# Tuning a minibinder against a Leucobacter DUF2017 protein

The target is a DUF2017 family protein from Leucobacter: MTTERLQRLRSEARLERDTILEHRMRDGEDPAVAVAEVPDVDELVVLALRDEMLEDRGRLAEFGLARLAARSGGPDAREHRRNADRVEFELLREIAAGVPELTLAVWRVSHDLDVD

The starting design is an 87-residue minibinder: MSKRRRRRLLRRIRLQLLLEAFVAYIEVAKEKGLIDEEQAKRLKPYRYYYSDAFNNAESEEEEEKVLKALEKVLDEMADYLVRKIFN

Co-folded model of the target and the binder:
């Protein structure tokens, strides 16, 4: 993820959010309600990154195959589970790249150090 | 972004990843000859039950239950595929 790409995504998300909010307020909606319901800039950036990830069919197949391998059983089952978790974490981290606080939350959820 | 919104956003993203795993499992079944293209096209839309249930959920607890139900179905599909492909 390049800094230029992130800046473009944030600029586009800001414009989109402002446009939605202006439309809702022009229609007479309470600003507090509109702000609560419309995604903020960070959320829109994450959703845009998710949409880009969805175009990468090979990586999505890798995620699915990793989950499948984790279910295959046998002596390597634990290793396959860790690999499936790794692939999921990498995908989530890339989606969260534009929002550093979300990256930490993803890491904590995906790598609960107290679980094993 | 608030902590509550971050948690919901992560659940939405995880939902989408699990939906794509559903598609990948159907594609594996097709590639291995267990189903044909027409059957794959009929099966893939069943994942929309989970996205609809998630979007209609009224609480974090309900959203989490939808994710767990989808994970369970994915695990059952995986167990079936393993038996048919490797056994």
């Amino acid at each position: 993820m390049t800094t230029e790409r992130l800046q473009r995504l944030r600029s586009e998300a800001r414009l989109e959010r402002d446009t939605i909010l202006e439309h809702r307020m022009r229609d007479g909606e309470d600003p507090a309600v509109a702000v609560a319901e419309v995604p903020d800039v960070d959320e829109l950036v994450v959703l845009a990154l998710r949409d880009e990830m969805l175009e990468d069919r090979g990586r999505l197949a890798e995620f699915g195959l990793a989950r499948l391998a984790a279910r295959s059983g046998g002596p390597d089952a634990r290793e396959h589970r860790r690999n499936a978790d790794r692939v999921e974490f990498e995908l989530l981290r890339e989606i969260a790249a534009g929002v550093p606080e979300l990256t930490l939350a993803v890491w904590r959820v995906s790598h609960d150090l107290d679980v094993d | 972004m608030s902590k509550r919104r971050r948690r919901r956003l992560l659940r939405r993203i995880r939902l989408q990843l699990l939906l794509e795993a559903f598609v990948a499992y159907i594609e594996v079944a097709k590639e291995k000859g267990l189903i044909d293209e027409e059957q794959a096209k009929r099966l893939k839309p069943y994942r929309y039950y989970y996205s609809d249930a998630f979007n209609n959920a009224e609480s974090e607890e309900e959203e989490e239950k939808v994710l767990k139900a989808l994970e369970k179905v994915l695990d059952e599909m995986a167990d079936y595929l393993v038996r048919k492909i490797f056994n």

All structures here are modelled, and all binding effects are predicted from those models rather than measured.

The binder lays its first helix across the target's helices. Binder Leu9, Leu10, Ile13 and Leu17 meet a largely hydrophobic surface that includes target Val46, Phe63, Leu92 and Val106. Further along, binder Ala21 and Tyr25 lie against the target stretch from Phe63 to Leu68. From helix 3, binder Asp75 and Asp79 form salt bridges with target Arg71. This is the first working design.

## Step 1: L9I/A21N/D79V

L9I/A21N/D79V underperforms the working design in silico by a wide margin and is dropped. Originally, binder Leu9 touches target Glu43, Val46 and Leu47, Ala21 touches target Phe63, and Asp79 pairs with target Arg71. The variant has no reliable pose. Altered branching, an amide beside an aromatic ring and a lost charge could each contribute.

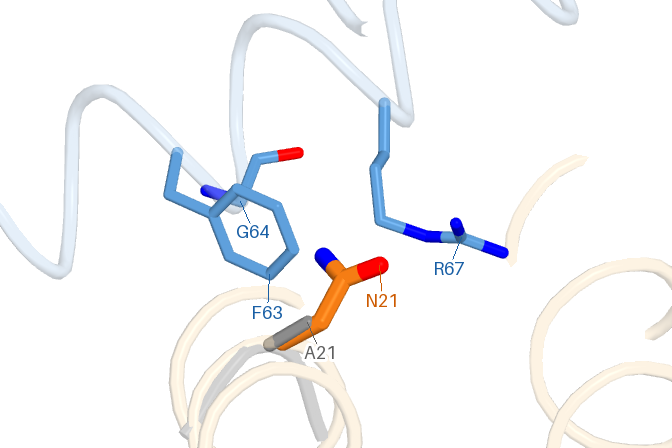
A21N overlaid on the earlier pose near target Phe63, Gly64 and Arg67, with the old side chain gray, the new one orange and target residues blue. Each close-up shows one of several predicted models, with close polar atoms joined by dashes; the discussion ignores those that don't recur across predictions.

## Step 2: L10E/Q16N/Y25F

L10E/Q16N/Y25F greatly underperforms in silico, and its placement is uncertain. In the working design, binder Leu10 rests on target Leu102, Ala105 and Val106, Gln16 on target Arg50 and Leu54, and Tyr25 around target Leu68. Burying a carboxylate at position 10 is a plausible cost, though it is not isolated.

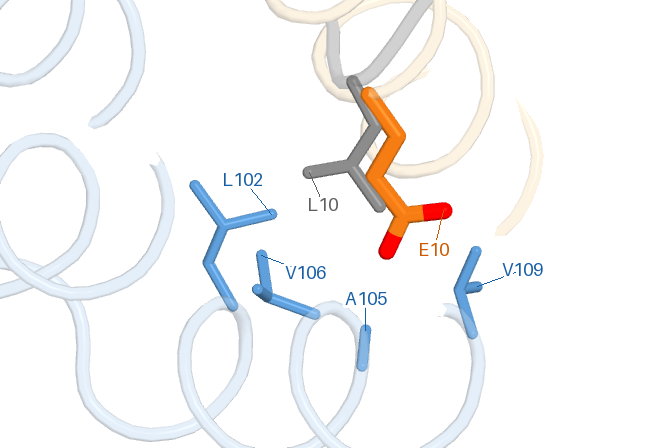
L10E overlaid on the earlier pose, with target Leu102, Ala105, Val106 and Val109.

## Step 3: R5S/L17E/Y25G

With R5S/L17E/Y25G, the binder underperforms severely in silico. Binder Arg5 normally pairs with target Glu43, while Leu17 nestles among target Met53, Phe63, Leu91 and Leu92. The replacements remove that pairing, add charge at a nonpolar site and strip the ring from position 25. Any of these might explain why no dependable pose emerges.

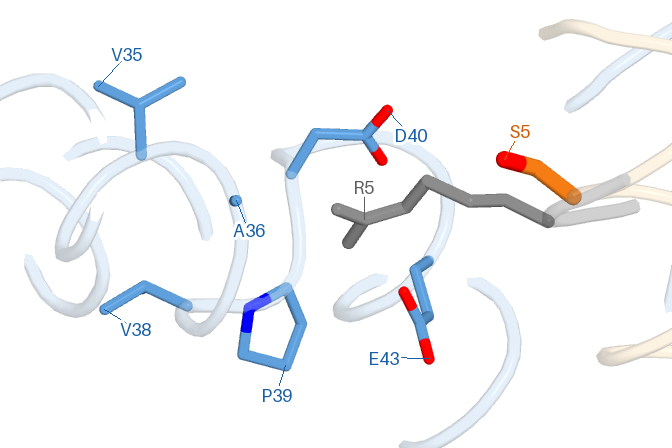
R5S overlaid on the earlier pose, near target Ala36, Val38 and Glu43.

## Step 4: M1H/L17F/A24V

M1H/L17F/A24V underperforms in silico and is set aside. Binder Met1 only grazes an acidic target patch, whereas Leu17 is well surrounded and Ala24 lies against target Gly64. Larger side chains may crowd those two sites, but the variant's geometry is too uncertain to tell.

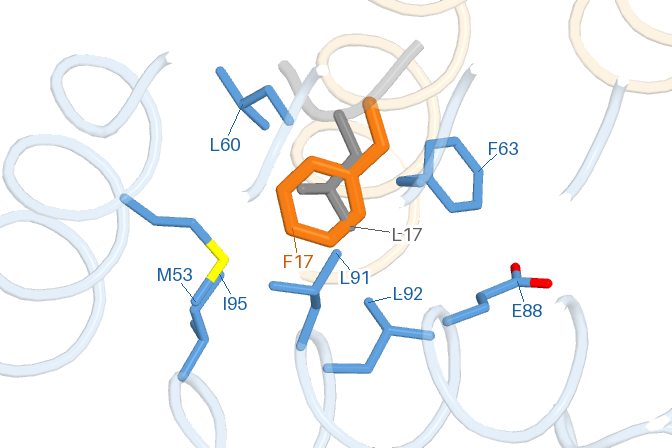
L17F among target Met53, Phe63, Leu91, Leu92 and Ile95.

## Step 5: L9Y

On its own, L9Y underperforms in silico. Binder Leu9 fits against target Glu43, Val46 and Leu47, while the tyrosine variant cannot be placed reliably. A rigid ring with a polar tip probably suits this surface less well.

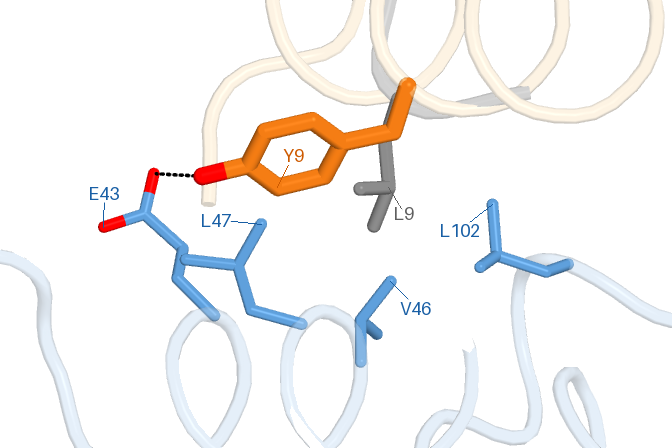
L9Y beside target Glu43, Val46, Leu47 and Leu102.

## Step 6: A78Q

The single replacement A78Q underperforms heavily in silico. Binder Ala78, on helix 3, sits against target Arg71, between the binder aspartates that pair with that arginine. Glutamine yields no trustworthy pose, suggesting too little room for a longer side chain.

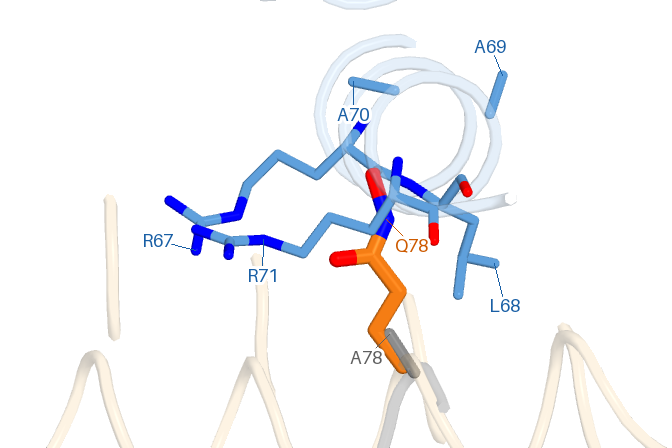
A78Q beside target Arg67, Leu68 and Arg71.

## Step 7: L9Q/L17V/V82D

In silico, L9Q/L17V/V82D greatly underperforms the working design. Binder Leu9 turns polar beside target Val46, Leu17 shortens near target Phe63, and Val82 becomes charged next to target Ser72. Reduced hydrophobic packing is a reasonable guess, although the new contacts are unresolved.

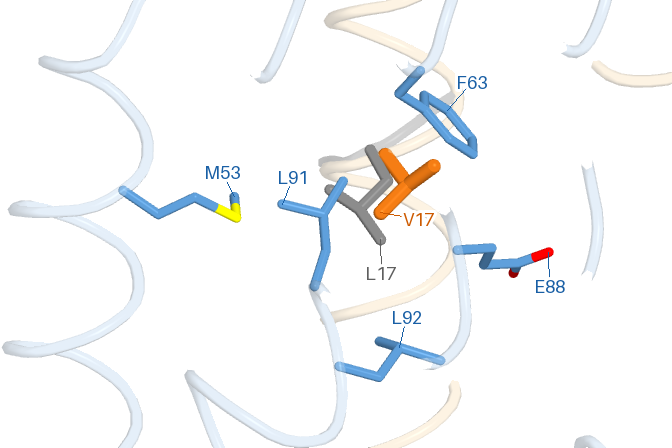
L17V overlaid on the earlier pose, with target Met53, Phe63, Leu91 and Leu92.

## Step 8: L9T

L9T underperforms in silico, so leucine stays. The variant has no well-defined pose. Threonine is shorter, more polar and less suited to helices, and it likely covers target Val46 and Leu47 less fully.

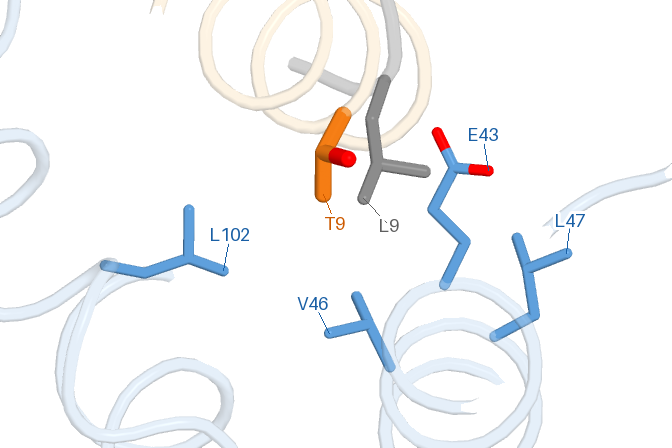
L9T beside target Glu43, Val46, Leu47 and Leu102.

## Step 9: Y25F/E31A/Q39E

Y25F/E31A/Q39E roughly matches the working design in silico and is not adopted. Binder Phe25 keeps the tyrosine's contacts with target Gly64, Arg67 and Leu68, which suggests the hydroxyl is dispensable. Binder positions 31 and 39 make no lasting target contact before or after.

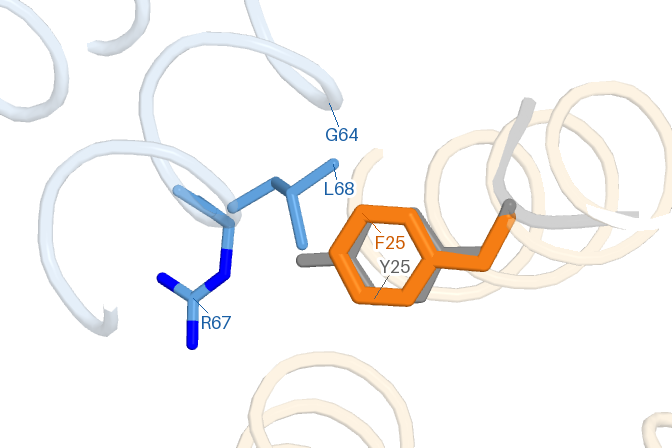
Y25F against target Gly64, Arg67 and Leu68.

## Step 10: R6Q

R6Q greatly outperforms the starting design in silico and gives the new working design. Both side chains touch target Leu102, so the local contacts do not explain the gain. Elsewhere, binder Arg12 no longer sits close to the like-charged target Arg50, and binder Leu17 reaches target Glu88, though binder Asp75 loses its bridge to target Arg67. Removing a charge from this arginine-rich binder segment may ease repulsion.

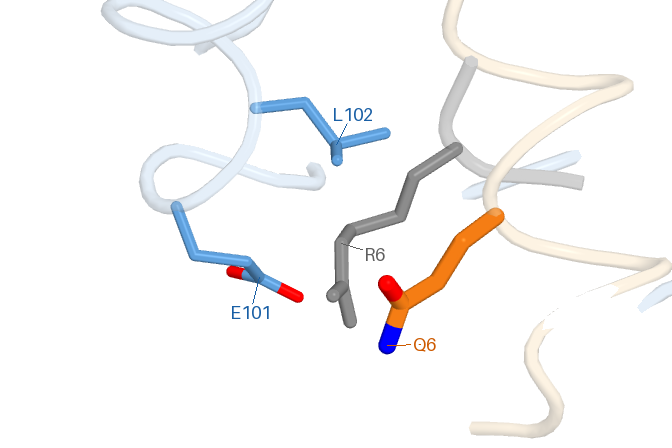
R6Q near target Glu101 and Leu102.

## Step 11: L9K

Added to the Gln6 design, L9K underperforms sharply in silico. Binder Leu9 here touches target Glu43 and Leu102. Lysine could in principle pair with that glutamate, yet no convincing pose results. Together with the tyrosine and threonine variants, this points to a need for leucine-like shape and hydrophobicity.

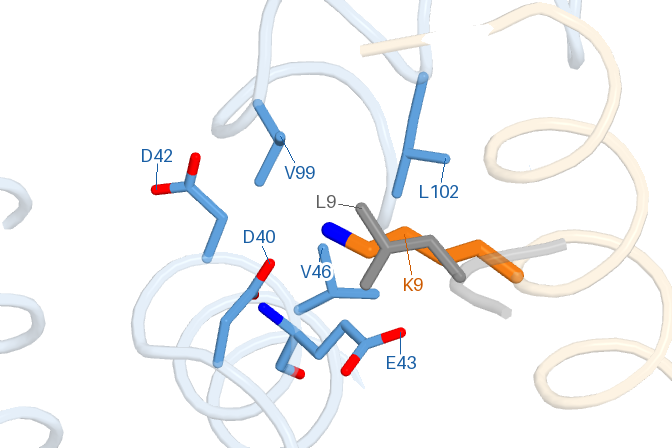
L9K near target Asp40, Asp42, Glu43, Val46 and Leu102.

## Step 12: L9Y/L17Q/Y25R

L9Y/L17Q/Y25R underperforms by a large margin in silico, leaving the pose undetermined. L9Y is already unfavorable alone in step 5. Binder Gln17 adds polarity where leucine meets target Phe63 and Leu91, and Arg25 brings a like charge where tyrosine hydrogen-bonds to target Arg67. These costs may add up.

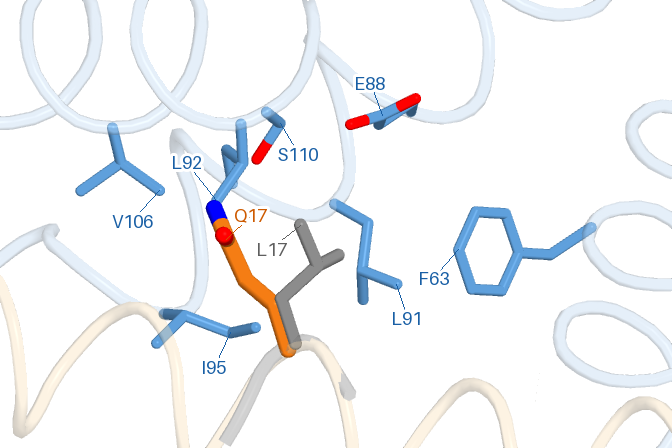
L17Q overlaid on the earlier pose, with target Phe63, Glu88, Leu91 and Leu92.

## Step 13: L10M/Q16D/A21V

L10M/Q16D/A21V outperforms the working design by a large margin in silico, and all three replacements are carried forward with R6Q. Where binder Leu10 touches target Ala105 and Val106, the longer, flexible Met10 also reaches target Leu92, Ala96 and Val109. Binder Asp16 adds a salt bridge to the contact that glutamine makes with target Arg50. Binder Val21 retains target Phe63 and Arg67 and picks up Gly64. Fuller packing and charge pairing both look helpful, but their shares cannot be separated.

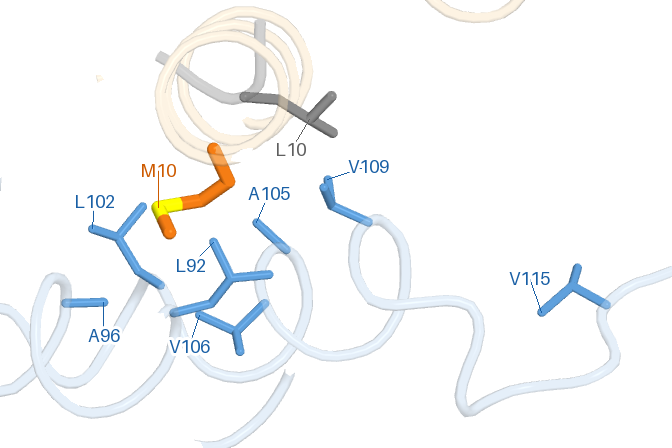
L10M among target Leu92, Ala96, Ala105, Val106 and Val109.

## Step 14: M1Q/E20L/L81A

M1Q/E20L/L81A strongly underperforms the updated working design in silico. Binder Leu20 adds target Leu54 to the glutamate's contact with Leu60, but Gln1 lets go of target Glu43 and Ala81 only brushes target Leu68. The binder moves, separating its Leu9 from target Val46 and Leu47 and its Met10 from target Leu92. These losses appear to outweigh the new contacts.

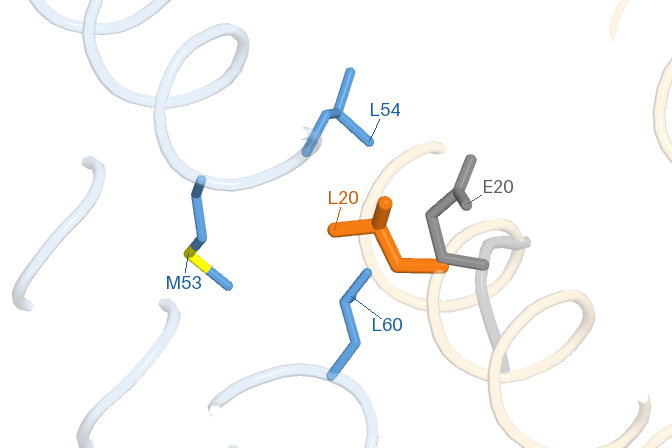
E20L beside target Met53, Leu54 and Leu60.

## Step 15: Y25F

Y25F alone performs about level with the working design in silico, and tyrosine is retained. Binder Phe25 gives up hydrogen bonding to the backbone of target Gly64 and Leu68 but still lies against both. As in step 9, the hydroxyl seems to add little.

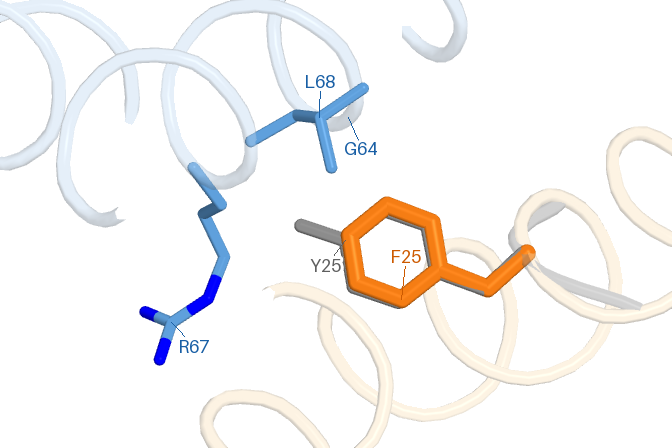
Y25F beside target Gly64, Arg67 and Leu68.

## Step 16: Q6R

The reversion Q6R underperforms in silico, so glutamine stays. Either residue touches target Leu102, but with arginine, binder Met10 loses target Leu92 and Ala96, and Met1 loses target Glu43. The outcome agrees with step 10 and suggests that position 6 influences how the helix seats.

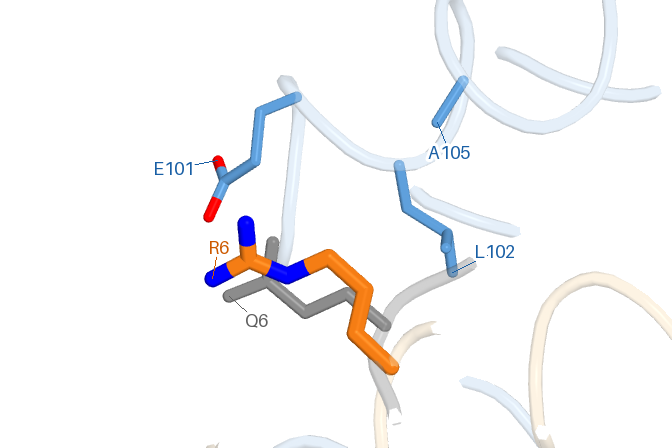
Q6R near target Glu101, Leu102 and Ala105.

## Step 17: M1F/L18M/E20M

M1F/L18M/E20M greatly underperforms in silico and is dropped. The binder repositions: its residue 1 moves from target Glu43 to Val99 and Leu102, and its residue 20 from target Leu60 to Met53, Leu54 and Ile95. Binder Met18 loses the leucine's hold on target Phe63 and Arg67. The added hydrophobic surface may draw the helix into a poorer alignment.

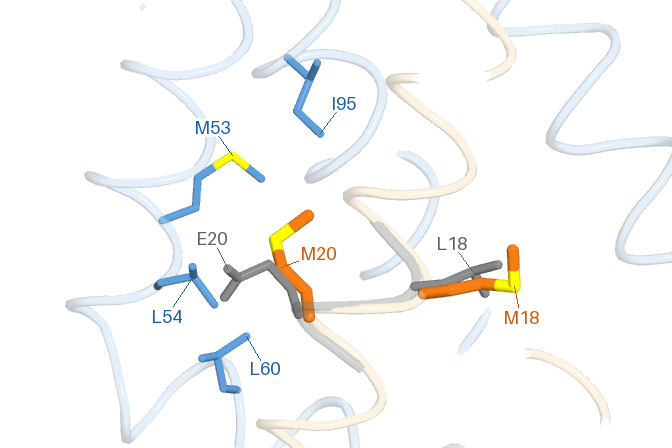
E20M and L18M with the old binder overlaid on the new pose, near target Met53, Leu54, Leu60 and Ile95.

## The final design

The best design comes from step 13, carries R6Q/L10M/Q16D/A21V and greatly outperforms the start in silico, with a confidently predicted interface.

Its sequence is: MSKRRQRRLMRRIRLDLLLEVFVAYIEVAKEKGLIDEEQAKRLKPYRYYYSDAFNNAESEEEEEKVLKALEKVLDEMADYLVRKIFN

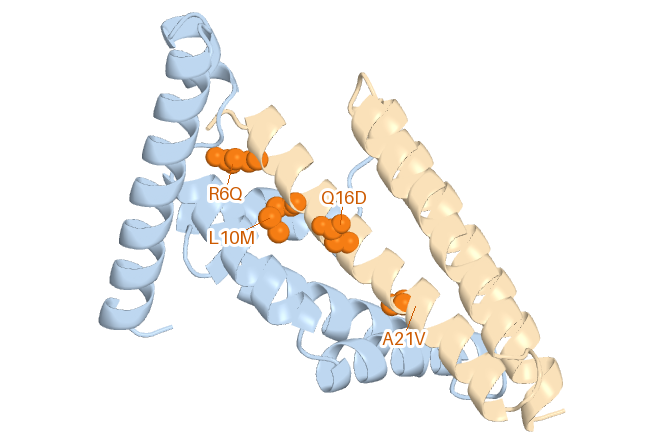
The final complex, with the target pale blue, the binder pale orange and side chains that differ from the start as orange spheres.

## What this target wants

The predictions favor a hydrophobic face on binder helix 1, built from Leu9, Met10, Ile13, Leu17, Leu18 and Val21. At position 9, leucine does better than tyrosine, threonine or lysine. Every variant that replaces Leu17 underperforms, though always with other replacements present. Position 25 accepts either tyrosine or phenylalanine.

Around that face, the models prefer glutamine to arginine at binder position 6, and they favor Met10, Asp16 and Val21 as a set. Complementary charges border the interface: binder Arg5 and Arg14 pair with target Glu43 and Glu88, binder Asp16 with target Arg50, and binder Asp75 and Asp79 with target Arg71. Helix 3 appears to need a small residue at position 78, with Leu81 and Val82 covering target Leu68.

The predictions argue against polar or charged residues in the hydrophobic face and against extra bulk at binder position 78. Hydrophobic replacements for binder Glu20 also deserve caution, since both combinations containing one shift the pose and greatly underperform in silico.